# Nanobody designs against a helical face of an HPt domain-containing protein

The surface covered by this nanobody was a mostly helical face of an HPt domain-containing protein from Candidatus Moranbacteria bacterium CG23_combo_of_CG06-09_8_20_14_all_35_22. It mixed aliphatic and aromatic side chains with asparagines, acidic residues and a lysine. All structures and outcomes here were computed, so the comparisons reflect predicted interfaces rather than measured affinities.

Target sequence: MNKKEKLSEIIRNSTLNDFDKNMWFVFIQSVNDEQIIPLLELLREDTTENLEIITHNLKQKIKLAGNNHLKNAQEIVDEELKIIEEKLSKE

Starting nanobody: EVQLVESGGGLVQAGESLRLSCAASGSTDDILRMGWYRQPPGKQREGVAAIYYTGRTKYAESVKGRFAISKANAKNTVYLQMNSLRPEDTAVYYCKVHQLFGAYWGQGTQVTVSS

The two are predicted to dock like this:
């Protein structure tokens, strides 16, 4: 199982709400396996608590992104949040 | 990228104290967790203590009540106060930083506790 599949399985089986789970699934597609390794290391140590901490940190960082070389980062996050909400309404 | 420099190791007698420091430099805006690991002679590296950006701390059971981790936010520096040292605490101590999308190790500092 590759790193993305392993992280996706952890998210799927977690107690996160559907909005946060879908945010994770959308975000995972924008990263590579090398970027995921540190997250998996933390989740192995304490899956439930560390997932909550990491999720909170991720949401804050997505919200704060917004300069020119990341000028689309806030738009992408806003658009991804809209997509996540649309997926949740269908499910 | 983050560079880590540990300091404060040395040779001490059992029952004494040491304070380790780990200074982080480079792209430090995105630190999720800083922590200490140790590698005893001939053994695998093991976790010792960690502090999260939220202020939450965690300790290995073998050091609970004897070691304390703290952070100086303005300096991007984490400290490990090691009290009541025992010979089994002898190890190379490594600082590690987790960012959301990266992890970095220091080069290590030797702690030797003689009986």
């Amino acid at each position: 199982m590759n790193k993305k599949e392993k992280l996706s399985e952890i998210i799927r089986n977690s107690t996160l709400n559907d909005f946060d789970k879908n945010m994770w699934f959308v975000f995972i597609q924008s990263v590579n396996d090398e970027q995921i390794i540190p997250l998996l290391e933390l989740l192995r140590e304490d899956t439930t608590e560390n997932l909550e901490i990491i999720t909170h940190n991720l949401k804050q960082k997505i919200k704060l992104a917004g300069n020119n070389h990341l000028k689309n980062a806030q738009e992408i996050v806003d658009e991804e949040l809209k997509i996540i909400e649309e997926k949740l309404s269908k499910e | 990228e983050v560079q880590l420099v540990e300091s404060g190791g040395g040779l001490v007698q059992a029952g004494e104290s040491l304070r380790l420091s780990c200074a982080a430099s480079g792209s430090t805006d995105d630190i999720l967790r800083m922590g200490w690991y140790r590698q005893p002679p001939g053994k695998q590296r093991e976790g010792v203590a960690a502090i999260y950006y939220t202020g939450r701390t965690k300790y290995a059971e073998s050091v609970k009540g004897r070691f304390a981790i703290s952070k100086a936010n303005a300096k991007n520096t984490v400290y490990l106060q090691m009290n009541s040292l025992r010979p089994e605490d002898t190890a190379v101590y490594y600082c590690k930083v987790h960012q959301l999308f990266g992890a970095y190790w220091g080069q290590g500092t030797q702690v030797t506790v003689s009986s």

Numbering runs sequentially along each chain, without an antibody scheme. In the starting model, CDR1 reached the target's Leu42, Glu45, Asn57 and Lys61, while CDR2 lay along residues from Asp46 to Asn57. CDR3 covered a patch that included the target's Phe27, Val31, Pro38, Leu39 and Glu41. Each design was made from the running best and compared with it.

## 1. D30Y

The CDR1 mutation D30Y underperformed the starting nanobody in silico. Asp30 had rested against the target's Lys61 and formed a salt bridge with it. Tyrosine removed that charge pairing, a plausible cost, but the variant could not be placed reliably enough to interpret its contacts.

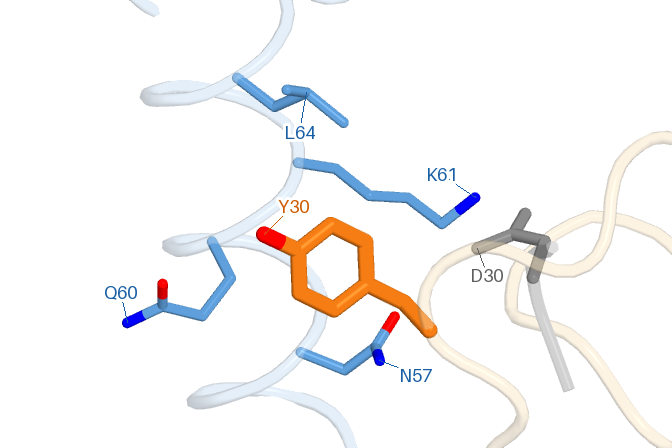
D30Y, with the old side chain in gray, the new one in orange and target residues Asn57, Gln60, Lys61 and Leu64 in blue. In every panel, a dashed line is a polar contact in that particular model; some don't hold up in repeat predictions, and the text doesn't count them.

## 2. T54H

With T54H in CDR2, the design came out about level with the start. Thr54 had made no consistent contact, whereas the larger histidine reached the target's Ile53. That contact appeared to add little, and the starting sequence remained the running best.

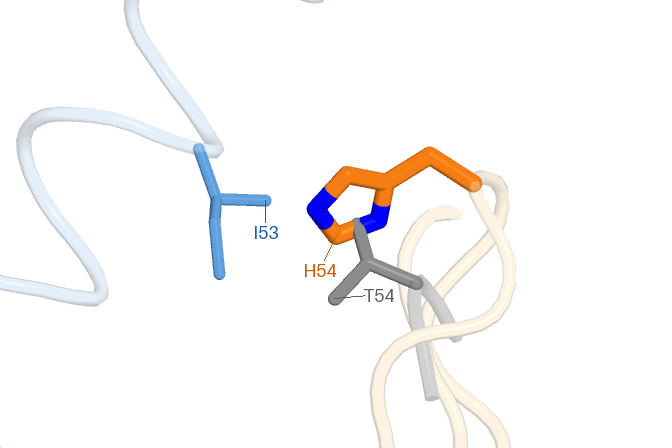
T54H beside the target's Ile53.

## 3. Y52W/T54H

Y52W/T54H outperformed the start in silico and became the running best. In CDR2, Tyr52 had touched the target's Asn50 and Ile53, hydrogen bonding to the former. Tryptophan gave up that bond but extended the packing to Leu42 and Ile54. His54 again met target Ile53, and the binder's framework Tyr37 lost its hydrogen bond to target Glu45. Since T54H alone had been neutral, the broader hydrophobic coverage of Trp52 was the likelier source of the gain.

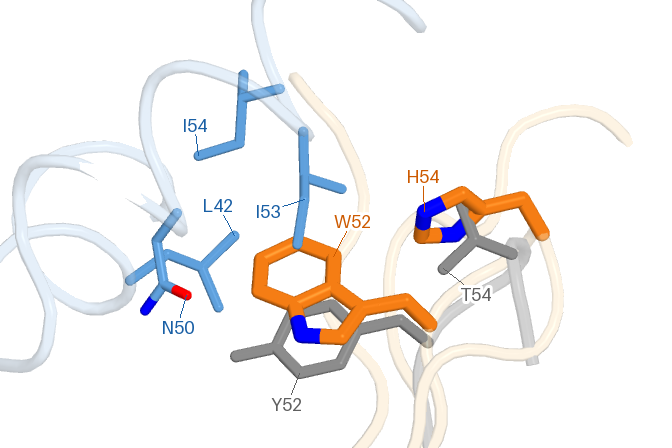
Y52W/T54H with target residues Leu42, Asn50, Ile53 and Ile54.

## 4. G102W

G102W, in CDR3, underperformed the running best in silico. Glycine had only grazed the target's Pro38, and tryptophan, for all its bulk, merely brushed Gln35 and Pro38. The nanobody shifted: its Arg56, His98 and Leu100 gained contacts, but Trp52 left target Ile54 and Tyr53 stopped packing against target Asn57. The large ring seemed to disturb the fit without finding a pocket.

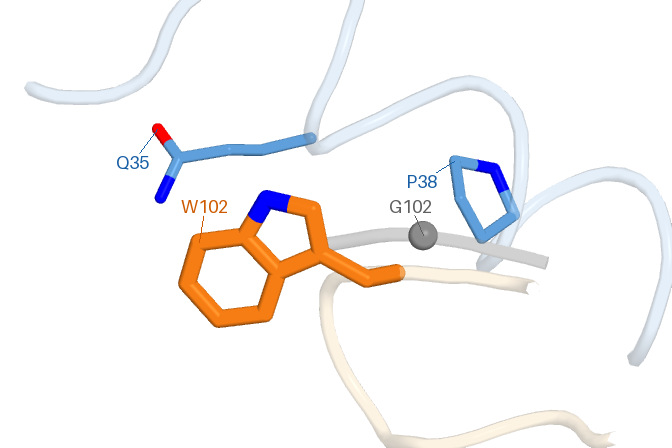
G102W near the target's Gln35 and Pro38.

## 5. R33K

The design carrying R33K underperformed in silico. Both side chains at this CDR1 position lay against the target's Leu42, and the binder's Arg56 gained a hydrogen bond to target Asn50. These contacts did not explain the decline, though keeping a positive charge was evidently insufficient.

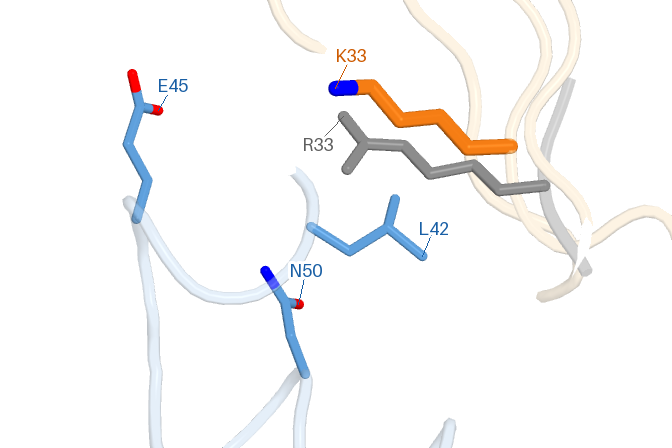
R33K with target residues Leu42, Glu45 and Asn50.

## 6. K96R

K96R outperformed the running best in silico and was carried forward with Y52W/T54H. At the base of CDR3, arginine preserved lysine's salt bridge to the target's Glu41, which now also accepted a hydrogen bond from the binder's Tyr37. Arginine's longer reach and flat guanidinium group may have allowed a better arrangement around this carboxylate.

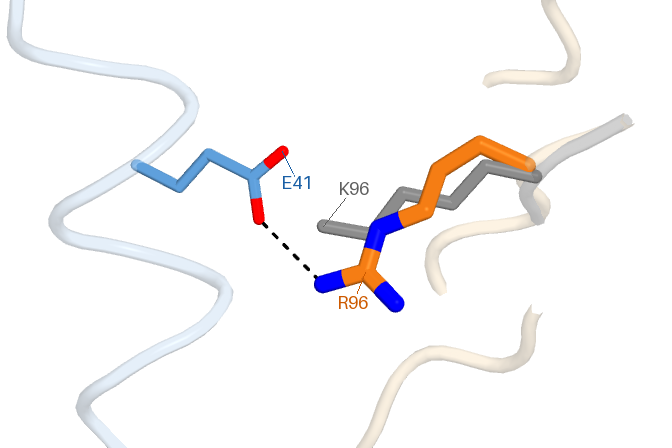
K96R at the target's Glu41, with the old binder laid onto the new pose.

## 7. Y53G

In silico, Y53G underperformed the running best. The CDR2 tyrosine had covered the target's Ile53 and Asn57, while glycine made no lasting contact. The binder's Asp30 and Arg33 gained salt bridges to target Lys61 and Glu45, but these apparently could not offset the missing ring and a possibly looser loop.

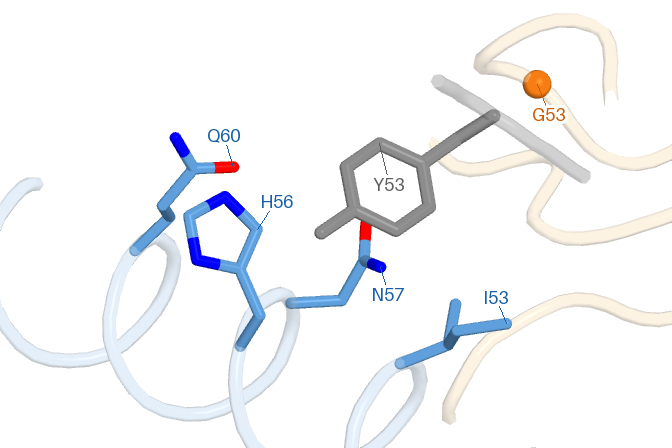
Y53G with target residues Ile53, His56, Asn57 and Gln60.

## 8. L100W

L100W outperformed the running best by a wide margin in silico and was kept. In the preceding model, this CDR3 leucine had packed only against the target's Leu58. Tryptophan contacted Trp24, Phe27, Leu39, Ile54, Asn57, Leu58 and Lys61, and hydrogen bonded to Asn57. An indole offers a broad nonpolar face and an NH donor, which probably suited this hydrophobic pocket with its polar rim.

Elsewhere in the binder, Asp30 regained its salt bridge to target Lys61, Leu32 reached target Leu42, and Tyr53 bonded to the backbone of target Ile53. The hydrogen bond from Tyr37 to target Glu41 disappeared.

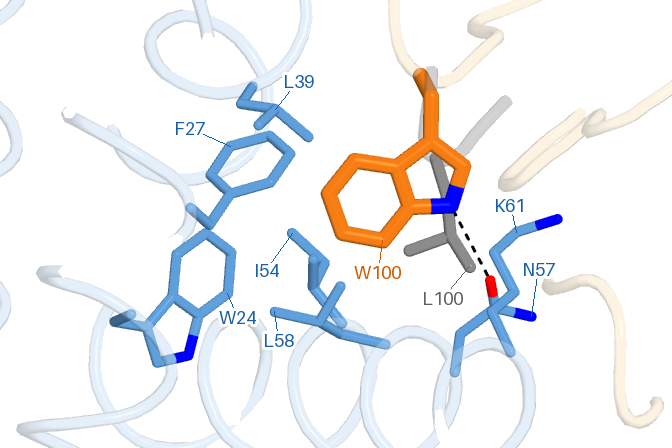
L100W among target residues Trp24, Phe27, Leu39, Ile54, Asn57, Leu58 and Lys61.

## 9. Y53K/H54T

The CDR2 pair Y53K/H54T underperformed heavily in silico. Tyr53 had packed against the target's Ile53 and Asn57 and bonded to both backbones, whereas lysine scarcely reached Asn57. Thr54 exchanged histidine's contact with target Ile53 for glancing ones with His56 and Asn57. The binder's Trp100 also lost its contact with target Trp24 and its bond to Asn57. Earlier results made the tyrosine the likelier loss, although this design did not separate the mutations.

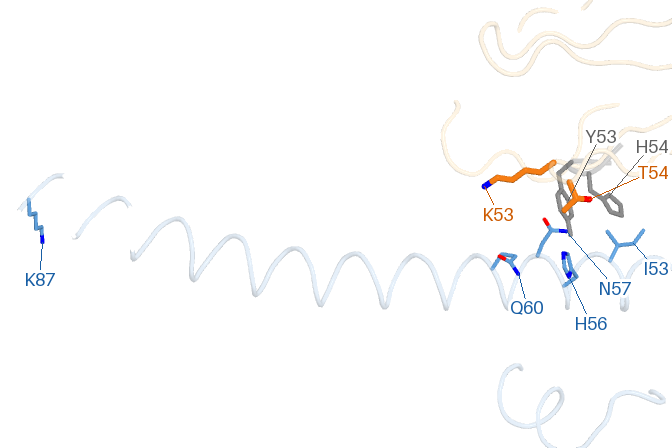
Y53K/H54T with target residues including Ile53, His56 and Asn57.

## 10. R56K

R56K roughly matched the running best in silico and was not adopted. Lysine reproduced the salt bridge from this CDR2 position to the target's Glu49, suggesting that charge mattered more here than side-chain shape.

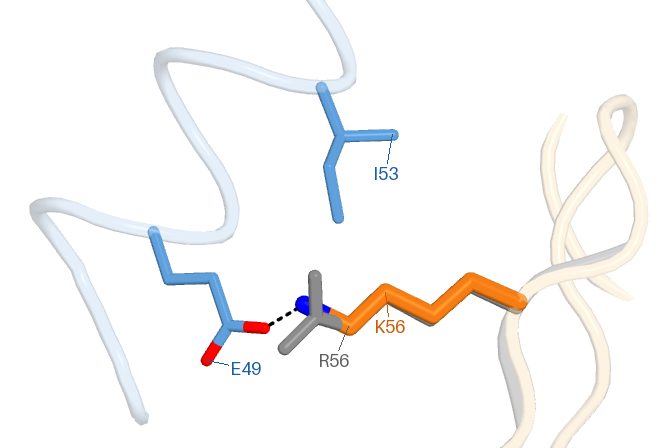
R56K beside the target's Glu49 and Ile53.

## 11. D30W

D30W underperformed the running best in silico. Tryptophan still leaned on the target's Lys61 but could not form aspartate's salt bridge, and the binder's Trp100 lost contact with that lysine. New bonds from the binder's Arg33 and Tyr37 to target Glu45 did not rescue the design. As with D30Y, aromatic bulk seemed a poor substitute for complementary charge.

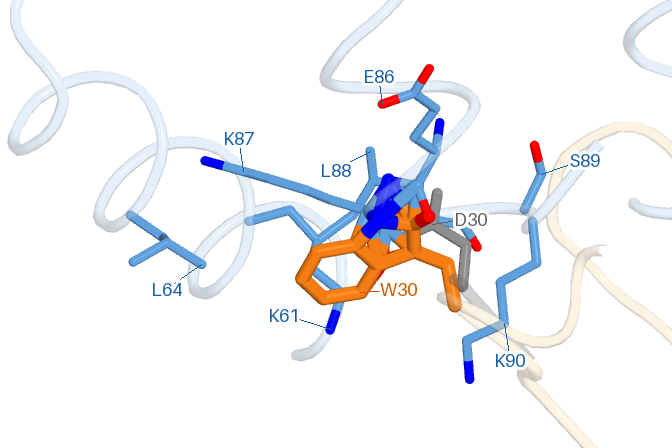
D30W with target residues including Lys61 and Leu64, the old binder laid onto the new pose.

## 12. R33F

With R33F, the nanobody underperformed sharply in silico. Phenylalanine retained arginine's contact with the target's Leu42, but other loops suffered. The binder's Tyr53 and His98 lost hydrogen bonds to the target's Ile53 backbone and Glu41, respectively, and Ala103 left target Pro38, while Lys58 gained a bond to target Asn50. A rigid, uncharged ring may have changed how the surrounding loops settled.

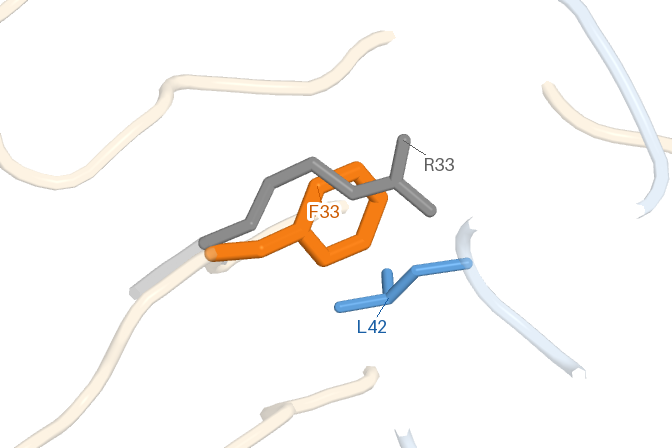
R33F at the target's Leu42, with the old binder laid onto the new pose.

## 13. D30S/W100L

D30S/W100L greatly underperformed the running best in silico. Serine replaced the salt bridge to the target's Lys61 with a hydrogen bond, and leucine reached only Leu58 and Lys61 in the target pocket. The binder's Tyr53 also lost its bonds to the target backbone. Reversing L100W probably accounted for much of the drop, but the share due to D30S remained unknown.

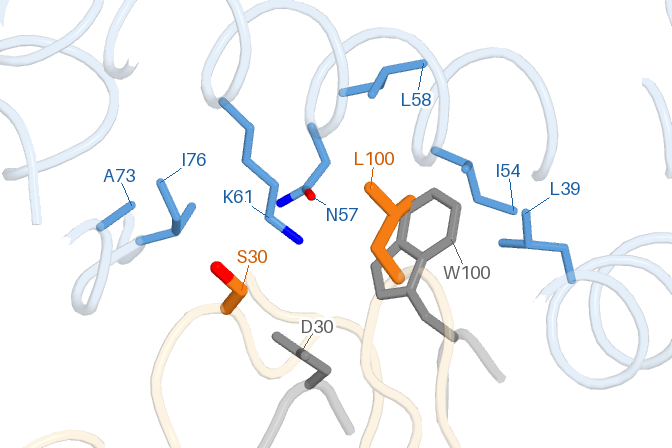
D30S/W100L with target residues including Leu39, Ile54, Asn57, Leu58 and Lys61.

## 14. Y53H

The Y53H design underperformed in silico. Histidine packed against the target's Asn57 and hydrogen bonded to it, but lacked tyrosine's backbone bonds and its contact with target Ile53. The binder's Leu32 also withdrew from target Leu42. The smaller ring presumably could not span the helix as tyrosine and its hydroxyl had.

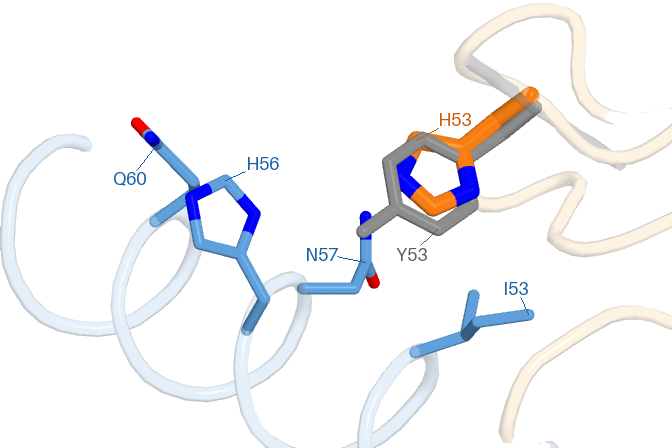
Y53H with target residues Ile53, His56, Asn57 and Gln60.

## 15. D30P/K58R

Together, D30P/K58R underperformed by a large margin in silico. Proline lost aspartate's hold on the target's Lys61 and found no stable partner. In CDR2, arginine maintained lysine's salt bridges to target Asp46 and Glu49. The contacts pointed toward proline, which removed a charge and may have constrained CDR1, but neither mutation was tested alone.

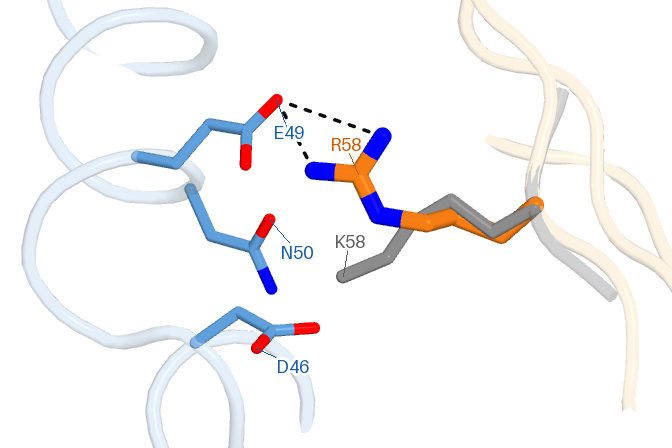
K58R with the target's Asp46, Glu49 and Asn50.

## 16. L32G

L32G severely underperformed the running best in silico. The CDR1 leucine had lain against the target's Leu42 and Asn57, and without it the predicted placement of the nanobody was uncertain. Lost packing and added loop flexibility were both plausible causes.

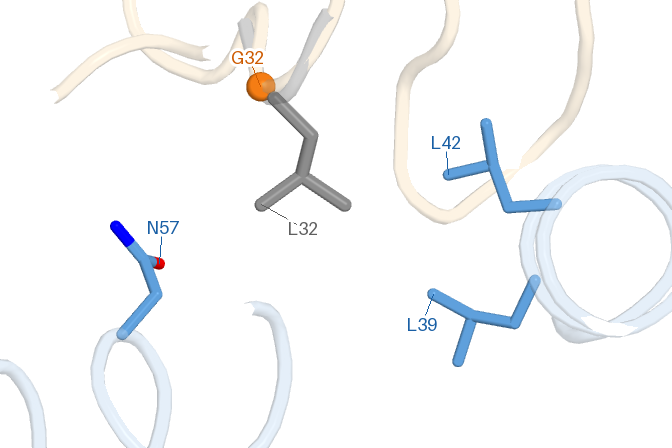
L32G near target residues Leu39, Leu42 and Asn57, with the variant laid onto the earlier design's pose.

## 17. Y53D/F101Y

In silico, Y53D/F101Y underperformed badly. Asp53 kept none of tyrosine's contacts with the target's Ile53 and Asn57, and the binder's Leu32 lost target Leu42. In CDR3, Tyr101 retained phenylalanine's packing against target Phe27, Val31 and Gln35 and added Lys61. Y53D was the more likely cause, in keeping with other replacements there, though the effect of F101Y was not isolated.

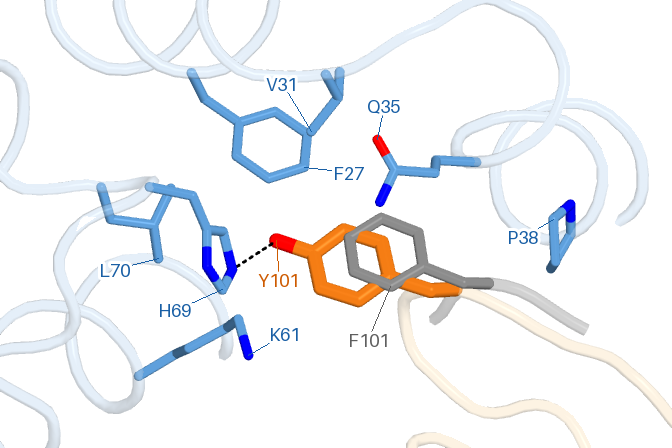
F101Y with target residues including Phe27, Val31, Gln35 and Lys61.

## The overall best and what the predictions favored

Design 8, carrying Y52W/T54H/K96R/L100W, was the overall best. It far outperformed the start in silico, and its interface was predicted with confidence.

Final sequence: EVQLVESGGGLVQAGESLRLSCAASGSTDDILRMGWYRQPPGKQREGVAAIWYHGRTKYAESVKGRFAISKANAKNTVYLQMNSLRPEDTAVYYCRVHQWFGAYWGQGTQVTVSS

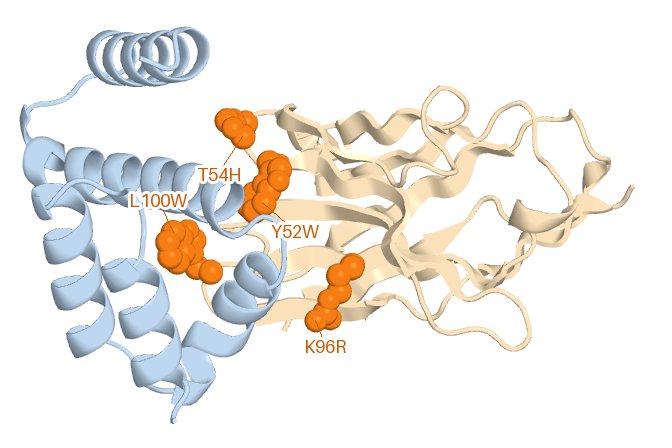
The whole final complex, with the target in pale blue, the binder in pale orange and side chains that differ from the start as orange spheres.

The predictions favored large aromatics where the target offered hydrophobic surface: Trp100 in the pocket lined by target Trp24, Phe27, Leu39, Ile54 and Leu58, and probably Trp52 across target Leu42, Ile53 and Ile54. They also favored keeping the binder's Leu32 for its packing and Tyr53 for its combination of ring contact and hydrogen bonds to the target backbone.

Around this core, the models preferred complementary charges: Asp30 facing target Lys61, Arg96 facing Glu41, and either arginine or lysine at position 56 facing Glu49. The binder's Lys58 paired with target Asp46 and Glu49, and Arg33 fared better than lysine or phenylalanine for reasons that remained unclear.

The predictions argued against aromatics at binder position 30, tryptophan at 102, glycine at 32 and replacing Tyr53. Extra bonds to the target's Glu45 appeared in several underperforming designs, so they were a poor trade for the aromatic core or the salt bridge to Lys61.